Designing a nanobody against oyster butyrophilin-like protein 1

The target was butyrophilin-like protein 1 from the oyster family, Ostreidae. Its site combined a largely hydrophobic strand surface with neighbouring loops that offered charged side chains and exposed backbone.

Target sequence: MTDDGTFAWIIIAAVSLWWKLDSNGAVYAEGITQKLVDSGSQEVLECFIKNNKSEAKLIRWVKYSGMFPILIFQQMQHYPEFIKDGYLGRVRLVNQSSLELSDIRSSDEGLYECSITHTDGGKEELTHVHLKVKGNS

The binder was a 117-residue nanobody, numbered sequentially rather than by an antibody scheme.

Starting sequence: QVQLVESGGGLVQPGGSLRLSCAASRSLFIFFRVGWYRQAPGKERESVASHYINGRTDYADSVKGRFTISRDNAKNTVYLQMNSLKPEDTAVYYCTTVDLKTVEQSWGQGTQVTVSS

Predicted complex (target, then binder):
Amino acid sequence: MTDDGTFAWIIIAAVSLWWKLDSNGAVYAEGITQKLVDSGSQEVLECFIKNNKSEAKLIRWVKYSGMFPILIFQQMQHYPEFIKDGYLGRVRLVNQSSLELSDIRSSDEGLYECSITHTDGGKEELTHVHLKVKGNS
Amino acid sequence: QVQLVESGGGLVQPGGSLRLSCAASRSLFIFFRVGWYRQAPGKERESVASHYINGRTDYADSVKGRFTISRDNAKNTVYLQMNSLKPEDTAVYYCTTVDLKTVEQSWGQGTQVTVSS
């Protein structure tokens, strides 16, 4: 038994006591919900309205393509919803601001951002969900 | 694998200023979020400031108006300008990054900031 292997685990364990780690030793990002799903399944990307003092004016869902946020869903007060073509028939809002995504494809994998803008002009609420599609099965 | 090296910590009087630097071994454009956390002895770590790839910044209420996070993409360096320092700002400050593709979070080794007479 080598000290290098034992030493590496001790260092990782000590660091993990101060930071969250997943079961594979990777450091889990704080404030980002991770969802692991199968191809063809349905999942809800949770996004909840926390400010109950004013109405939500705008709910936007974007997916990052590299550094670029790509709009996939938008609901603005008094306007028809927007849905990006590749998501037509596969997304809808549930629970006011959460995005239900059905018929999940490997290309749906990535980092999603929900933003909620309120009528009171207060700070925008942001929620991040990372969608991981298993083995592209 | 991302390496993060913090510098700029030290001892400073109340009301003073320090500028922390964090040099990353990779382009900052691969990170969804870069930021600073701190941990005082006997306390849980807390987020201090974050800078997102889209330019948004967030600050802890206790430092808002006194601390400013910024980045120099050409130098792959993240900064924390700390003004009007108070004894309660005494902590080890850690640079952190979140990878845009994997959402894995990486951490530096930390730099000590001590605010004391």

On the target, Ile32, Tyr64, Leu111 and His128 formed a central patch, flanked by the Val27 to Glu30 loop, the Gly66 and Met67 loop, and the stretch from Lys123 to Leu126. The binder met these with its three variable loops, CDR1 to CDR3, and part of its framework. Each trial altered the best design so far, called the baseline. All structures and outcomes here were computational predictions, untested by experiment.

Trial 1 looked at R33Y, and the prediction was greatly reduced binding. In CDR1, the binder's Arg33 had hydrogen-bonded to the backbone of target Glu30. With tyrosine there, the binder could not be placed reliably. A rigid ring probably could not reproduce the reach and bonding geometry of arginine.

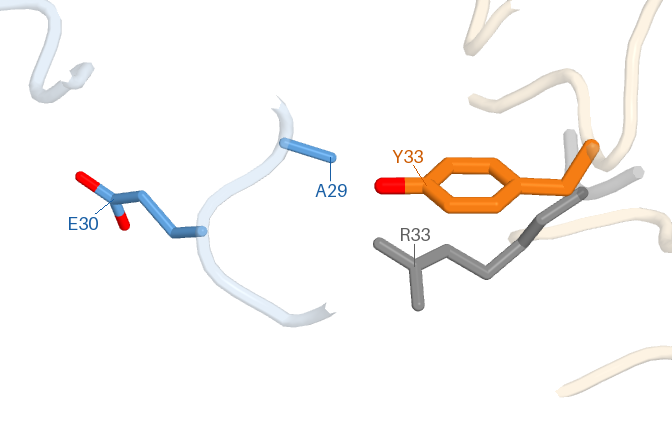
R33Y beside target Ala29 and Glu30, with the old side chain in gray, the new one in orange and target residues in blue. Dashes in these pictures mark polar contacts in a single prediction; the text follows the consensus of the predictions, so the two can differ.

Introduced into the baseline in trial 2, F32N and L100A produced a large loss in predicted binding. The binder's Phe32 had covered the target's central patch, while Leu100 in CDR3 lay against target Tyr64 and Gly66. No dependable binding arrangement emerged. Both changes removed hydrophobic bulk, a plausible cause, but their effects could not be separated.

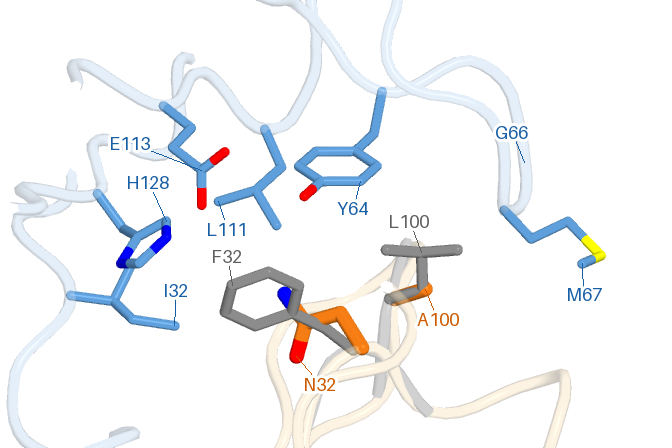
F32N and L100A overlaid on the earlier pose, near target Ile32, Tyr64, Gly66, Leu111 and His128.

In trial 3, the model suggested that I53L with Q105A hindered recognition of the target. In CDR2, Leu53 kept isoleucine's contact with target Met67 but lost Tyr64. In CDR3, Ala105 kept a backbone hydrogen bond to target Val27, but lacked glutamine's packing on Ala29 and its bond to the Glu30 backbone. New contacts from binder Arg56 to the target's Glu124 backbone, and from binder Leu100 to Met67, apparently did not compensate.

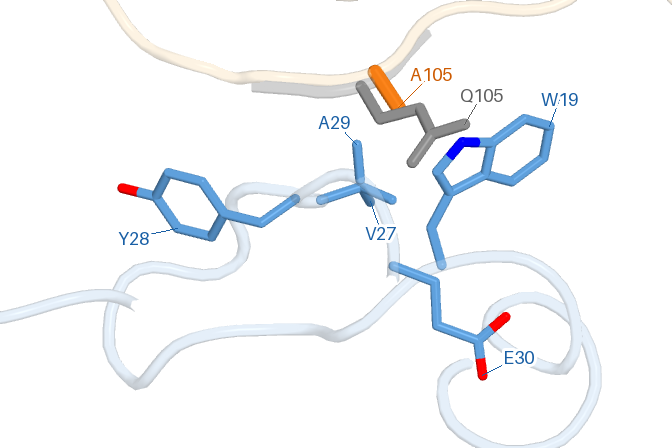
Q105A beside target Trp19 and the Val27 to Glu30 loop.

Trial 4 concerned D58N and V98A. Relative to the baseline, predicted affinity was lowered. The binder's Asp58, in CDR2, had grazed target Lys123, whereas neutral asparagine made no lasting contact. In CDR3, Val98 had rested on target Ala29, which the shorter alanine scarcely reached. The lost charge, the looser packing or both could have been responsible.

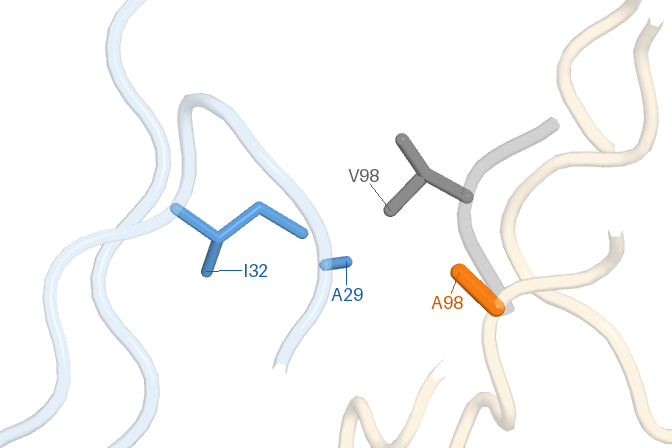
V98A beside target Ala29 and Ile32.

For V98F, examined in trial 5, the prediction was much weaker binding. Valine had fitted against target Ala29, but the phenylalanine variant found no convincing placement. The space beside this target loop was probably too tight for an aromatic ring.

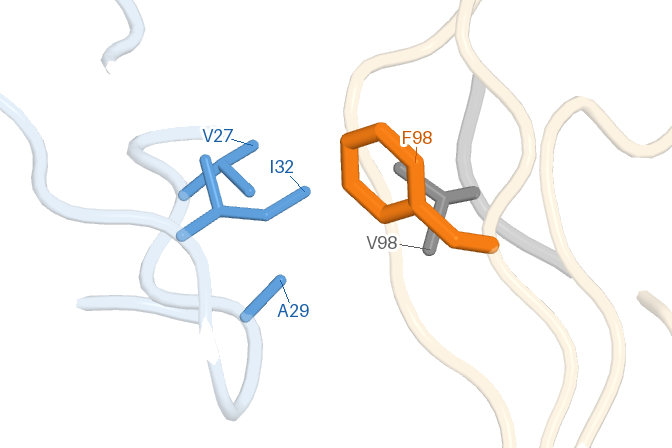
V98F beside target Val27, Ala29 and Ile32.

Placed in the baseline in trial 6, V98L produced a loss in predicted binding. Leucine kept target Ala29 and also reached Ile32, but binder Val103 lost its own contact with Ile32, and binder Glu104 left target Ala26. The larger side chain seemed to gain its contact at its neighbours' expense, suggesting that valine already suited the space.

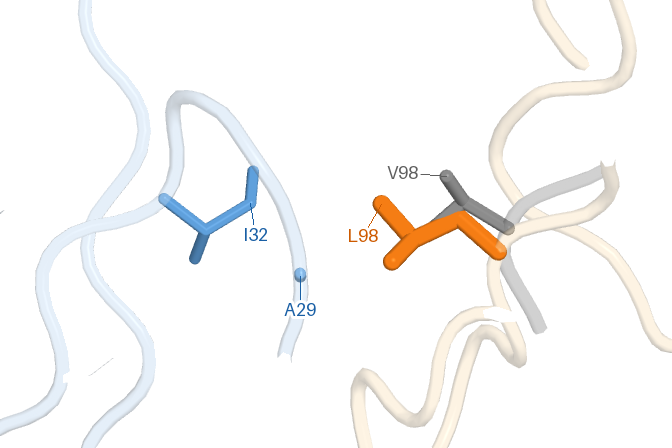
V98L beside target Ala29 and Ile32.

The model suggested in trial 7 that L100M had little effect on recognition, so the baseline stayed unchanged. Methionine kept leucine's contact with target Gly66 and exchanged Tyr64 for Met67. For flexible hydrophobic side chains of similar size, this looked like an even trade.

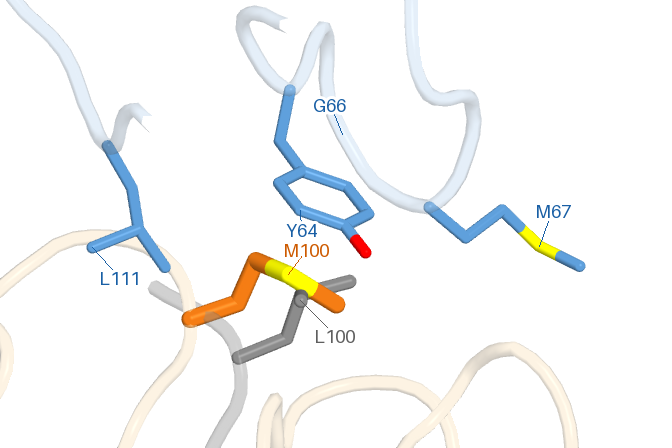
L100M beside target Tyr64, Gly66, Met67 and Leu111.

Trial 8 paired Y52L in CDR2 with T102I in CDR3. Predicted affinity rose, and both changes entered the baseline. Tyr52 had lacked a consistent target contact, while Leu52 brushed target Leu126 and His128. Ile102, like the threonine before it, only skimmed target His130. Elsewhere, binder Leu100 gained target Met67, and binder Lys101 lost its backbone hydrogen bond to His130. These small differences neither clearly explained the gain nor showed which change mattered.

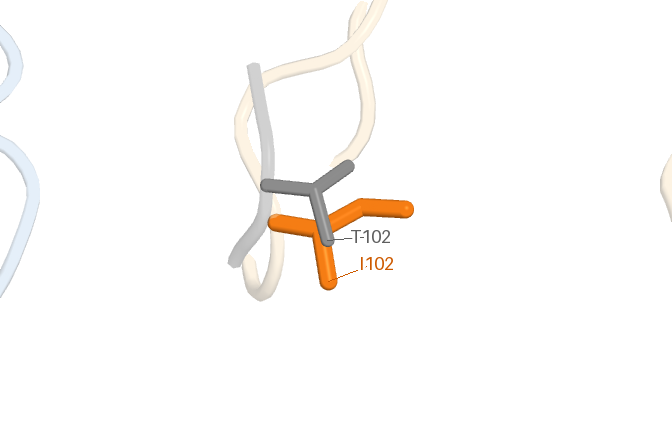
T102I, with no target residue near enough to be drawn.

Trial 9 looked at L100F, which was predicted to enhance binding and was carried into the baseline. Phenylalanine touched the same target residues as leucine had: Tyr64, Gly66 and Met67. The binder shifted, however, bringing its Arg56 against target Lys123 and its Thr57 into a backbone hydrogen bond with that lysine. The broad ring may have seated better on this patch, and the new CDR2 contacts may also have contributed.

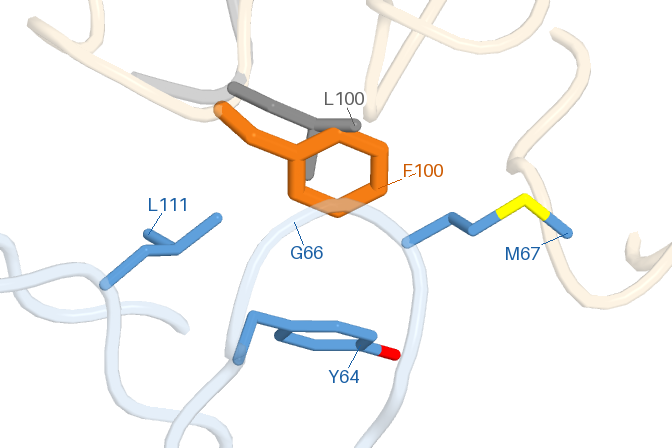
L100F beside target Tyr64, Gly66, Met67 and Leu111.

Introduced together in trial 10, R33W and F100V produced a large loss in predicted binding. Binder Arg33 had bonded to the target's Glu30 backbone, and Phe100 had covered the patch around target Tyr64. The variant had no reliable pose. Tryptophan probably could not replace that bond, and valine offered much less packing surface, so either could have done the damage.

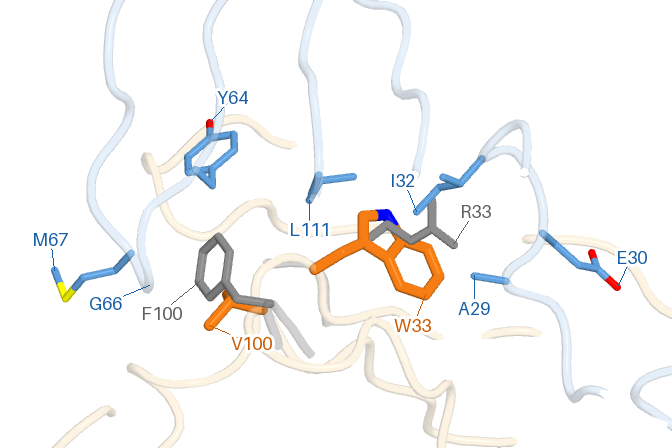
R33W and F100V overlaid on the earlier pose, near target Ala29, Glu30, Tyr64, Gly66 and Met67.

For trial 11, the model suggested that R56S with Q105T severely hindered recognition. Despite lying near a like charge, binder Arg56 had packed against target Lys123, as well as Leu126, and bonded to the Glu124 backbone. Binder Gln105 had engaged target Ala29 and the Glu30 backbone. No trustworthy complex resulted. Serine and threonine can form hydrogen bonds, but one or both were perhaps too short to do so here.

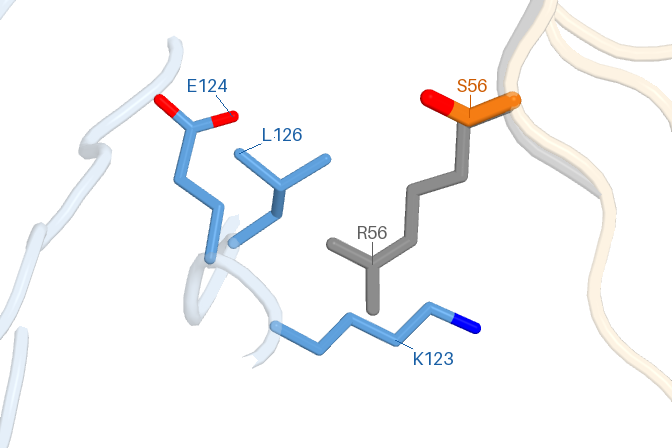
R56S overlaid on the earlier pose, near target Lys123, Glu124 and Leu126.

Trial 12 combined F32T and D58E. Relative to the baseline, predicted affinity fell sharply. Binder Phe32 had occupied the central patch, and Asp58 by now formed a salt bridge with target Lys123. The variant could not be positioned with confidence. Since glutamate preserved the charge, losing the ring seemed the likelier cause, although the longer acid might also have fitted poorly.

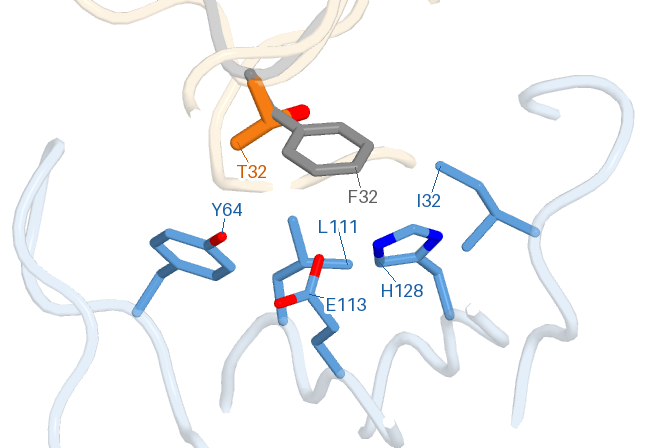
F32T overlaid on the earlier pose, near target Ile32, Tyr64, Leu111, Glu113 and His128.

Trial 13 examined F29H in CDR1. The prediction was essentially unchanged binding, and the baseline kept phenylalanine. Histidine leaned on target Met67 as phenylalanine had, and binder Ile53 picked up a contact with that methionine too. A more polar ring evidently could serve at this position.

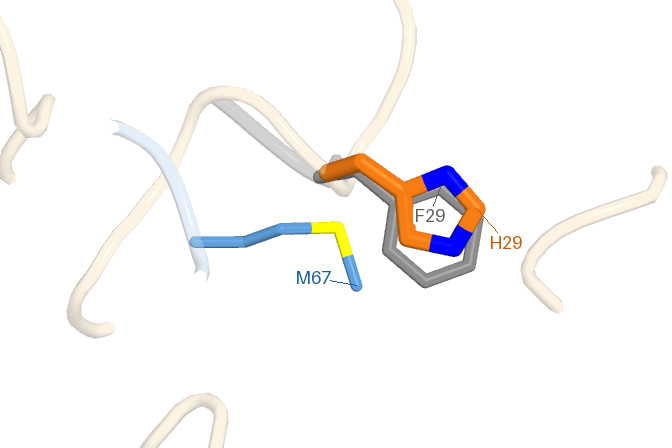
F29H beside target Met67.

Made in the baseline in trial 14, L52S produced a large loss in predicted binding. Leucine's light touch on target Leu126 and His128 disappeared and the binder moved, its Phe32 losing target Tyr64 and its framework Trp107 losing target Trp19. Although Leu52 made little direct contact, its hydrophobic bulk may have helped hold the binder in position.

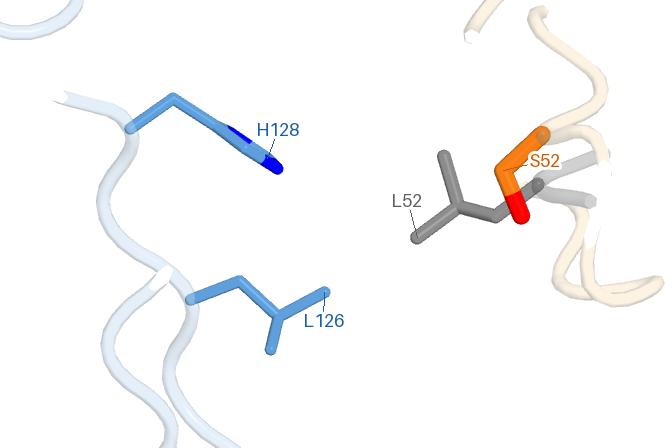
L52S beside target Leu126 and His128.

In trial 15, the model suggested that Q105Y hindered recognition. Glutamine's packing on target Ala29 and bond to the Glu30 backbone vanished, and tyrosine found no stable partner. As the binder shifted, its Ile53 gained target Met67 and its Ile102 gained Ile32 and Leu111, while its Val103 lost Ile32, Leu111 and His130. This rearranged packing apparently could not replace what glutamine had supplied.

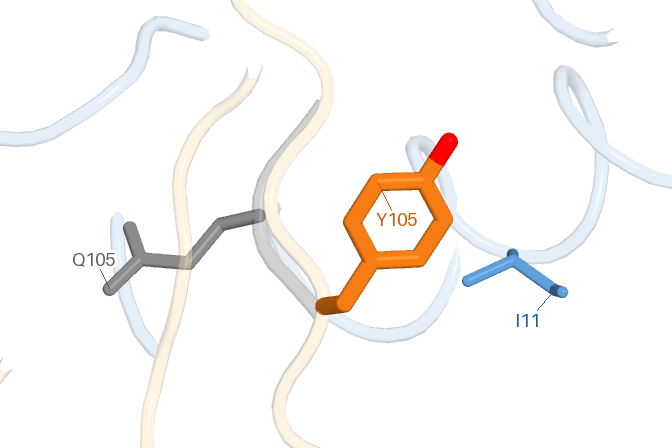
Q105Y near target Ile11, with the old binder overlaid on the new pose.

Trial 16 concerned R33F, and predicted affinity dropped far below the baseline's. Phenylalanine's side chain could not donate the hydrogen bond that arginine had made to the target's Glu30 backbone, and no credible placement emerged. Together with the tyrosine and tryptophan variants, this suggested that the position called for a long, flexible donor.

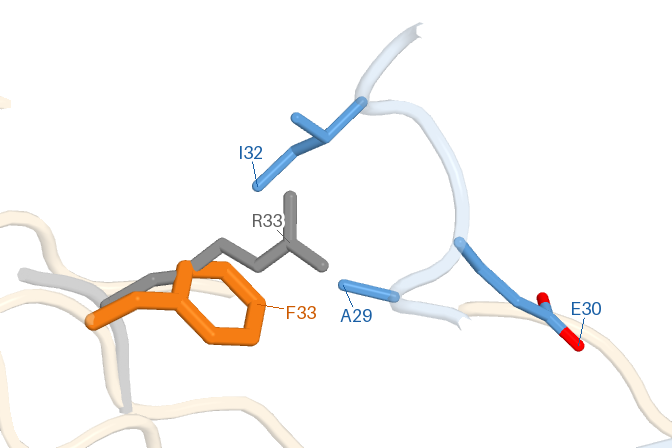
R33F overlaid on the earlier pose, near target Ala29, Glu30 and Ile32.

Trial 17 looked at N54K with R56F, both in CDR2, and the prediction was greatly reduced binding. Asn54 had only grazed target Glu113 and Leu126, while Arg56 had engaged target Lys123, Glu124 and Leu126. The variant's pose was too uncertain to interpret. Phenylalanine removed the like-charge pairing with Lys123, but also the donor for the Glu124 backbone. That loss may have mattered, though the new lysine could have shared the blame.

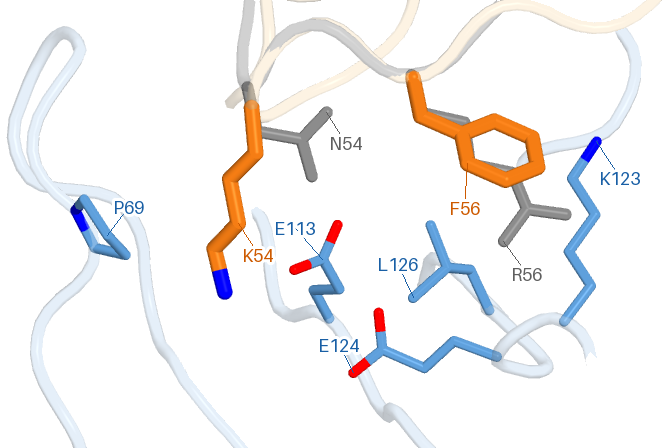
N54K and R56F overlaid on the earlier pose, near target Glu113, Lys123, Glu124 and Leu126.

The best design overall came from trial 9 and carried Y52L, T102I and L100F. It was predicted to bind far better than the starting nanobody, with moderate confidence in the modelled interface.

Final sequence: QVQLVESGGGLVQPGGSLRLSCAASRSLFIFFRVGWYRQAPGKERESVASHLINGRTDYADSVKGRFTISRDNAKNTVYLQMNSLKPEDTAVYYCTTVDFKIVEQSWGQGTQVTVSS

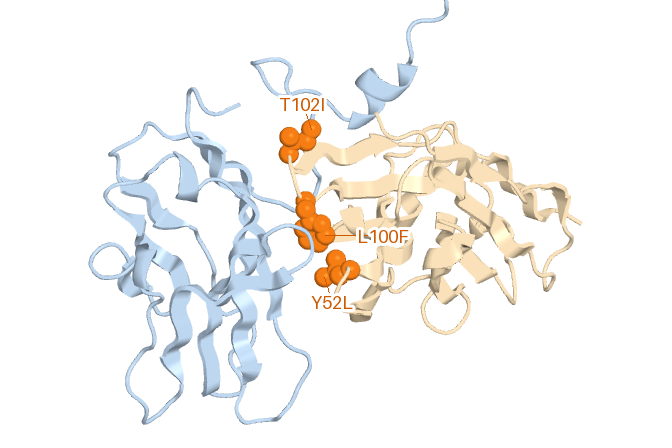
The final complex, with the target in pale blue, the binder in pale orange and the side chains from Y52L, L100F and T102I as orange spheres.

For this target, the predictions favored a hydrophobic centre with polar contacts around it. The binder's Phe32 and Val103 covered the target's Ile32 and Leu111, while Phe100 met Tyr64, Gly66 and Met67. Phenylalanine did better than leucine at binder position 100, compact valine did best at 98, and leucine did far better than serine at 52. Position 29 accepted either ring tried.

Around that centre, the favored design used long hydrogen-bond donors to reach target backbone: binder Arg33 and Gln105 at Glu30, and binder Arg56 at Glu124. Its Asp58 paired with target Lys123. The framework contributed too, with Tyr37 and Arg45 engaging target Glu30, and Arg45, Tyr94 and Trp107 packing against the target's Trp18 and Trp19 pair.

The predictions argued against aromatic rings at binder positions 33, 98 and 105, leucine at 98, and serine at 52. They also favored keeping bulk at 32 and 100, arginine at 56 and aspartate at 58, though that advice rested largely on paired changes and was less certain.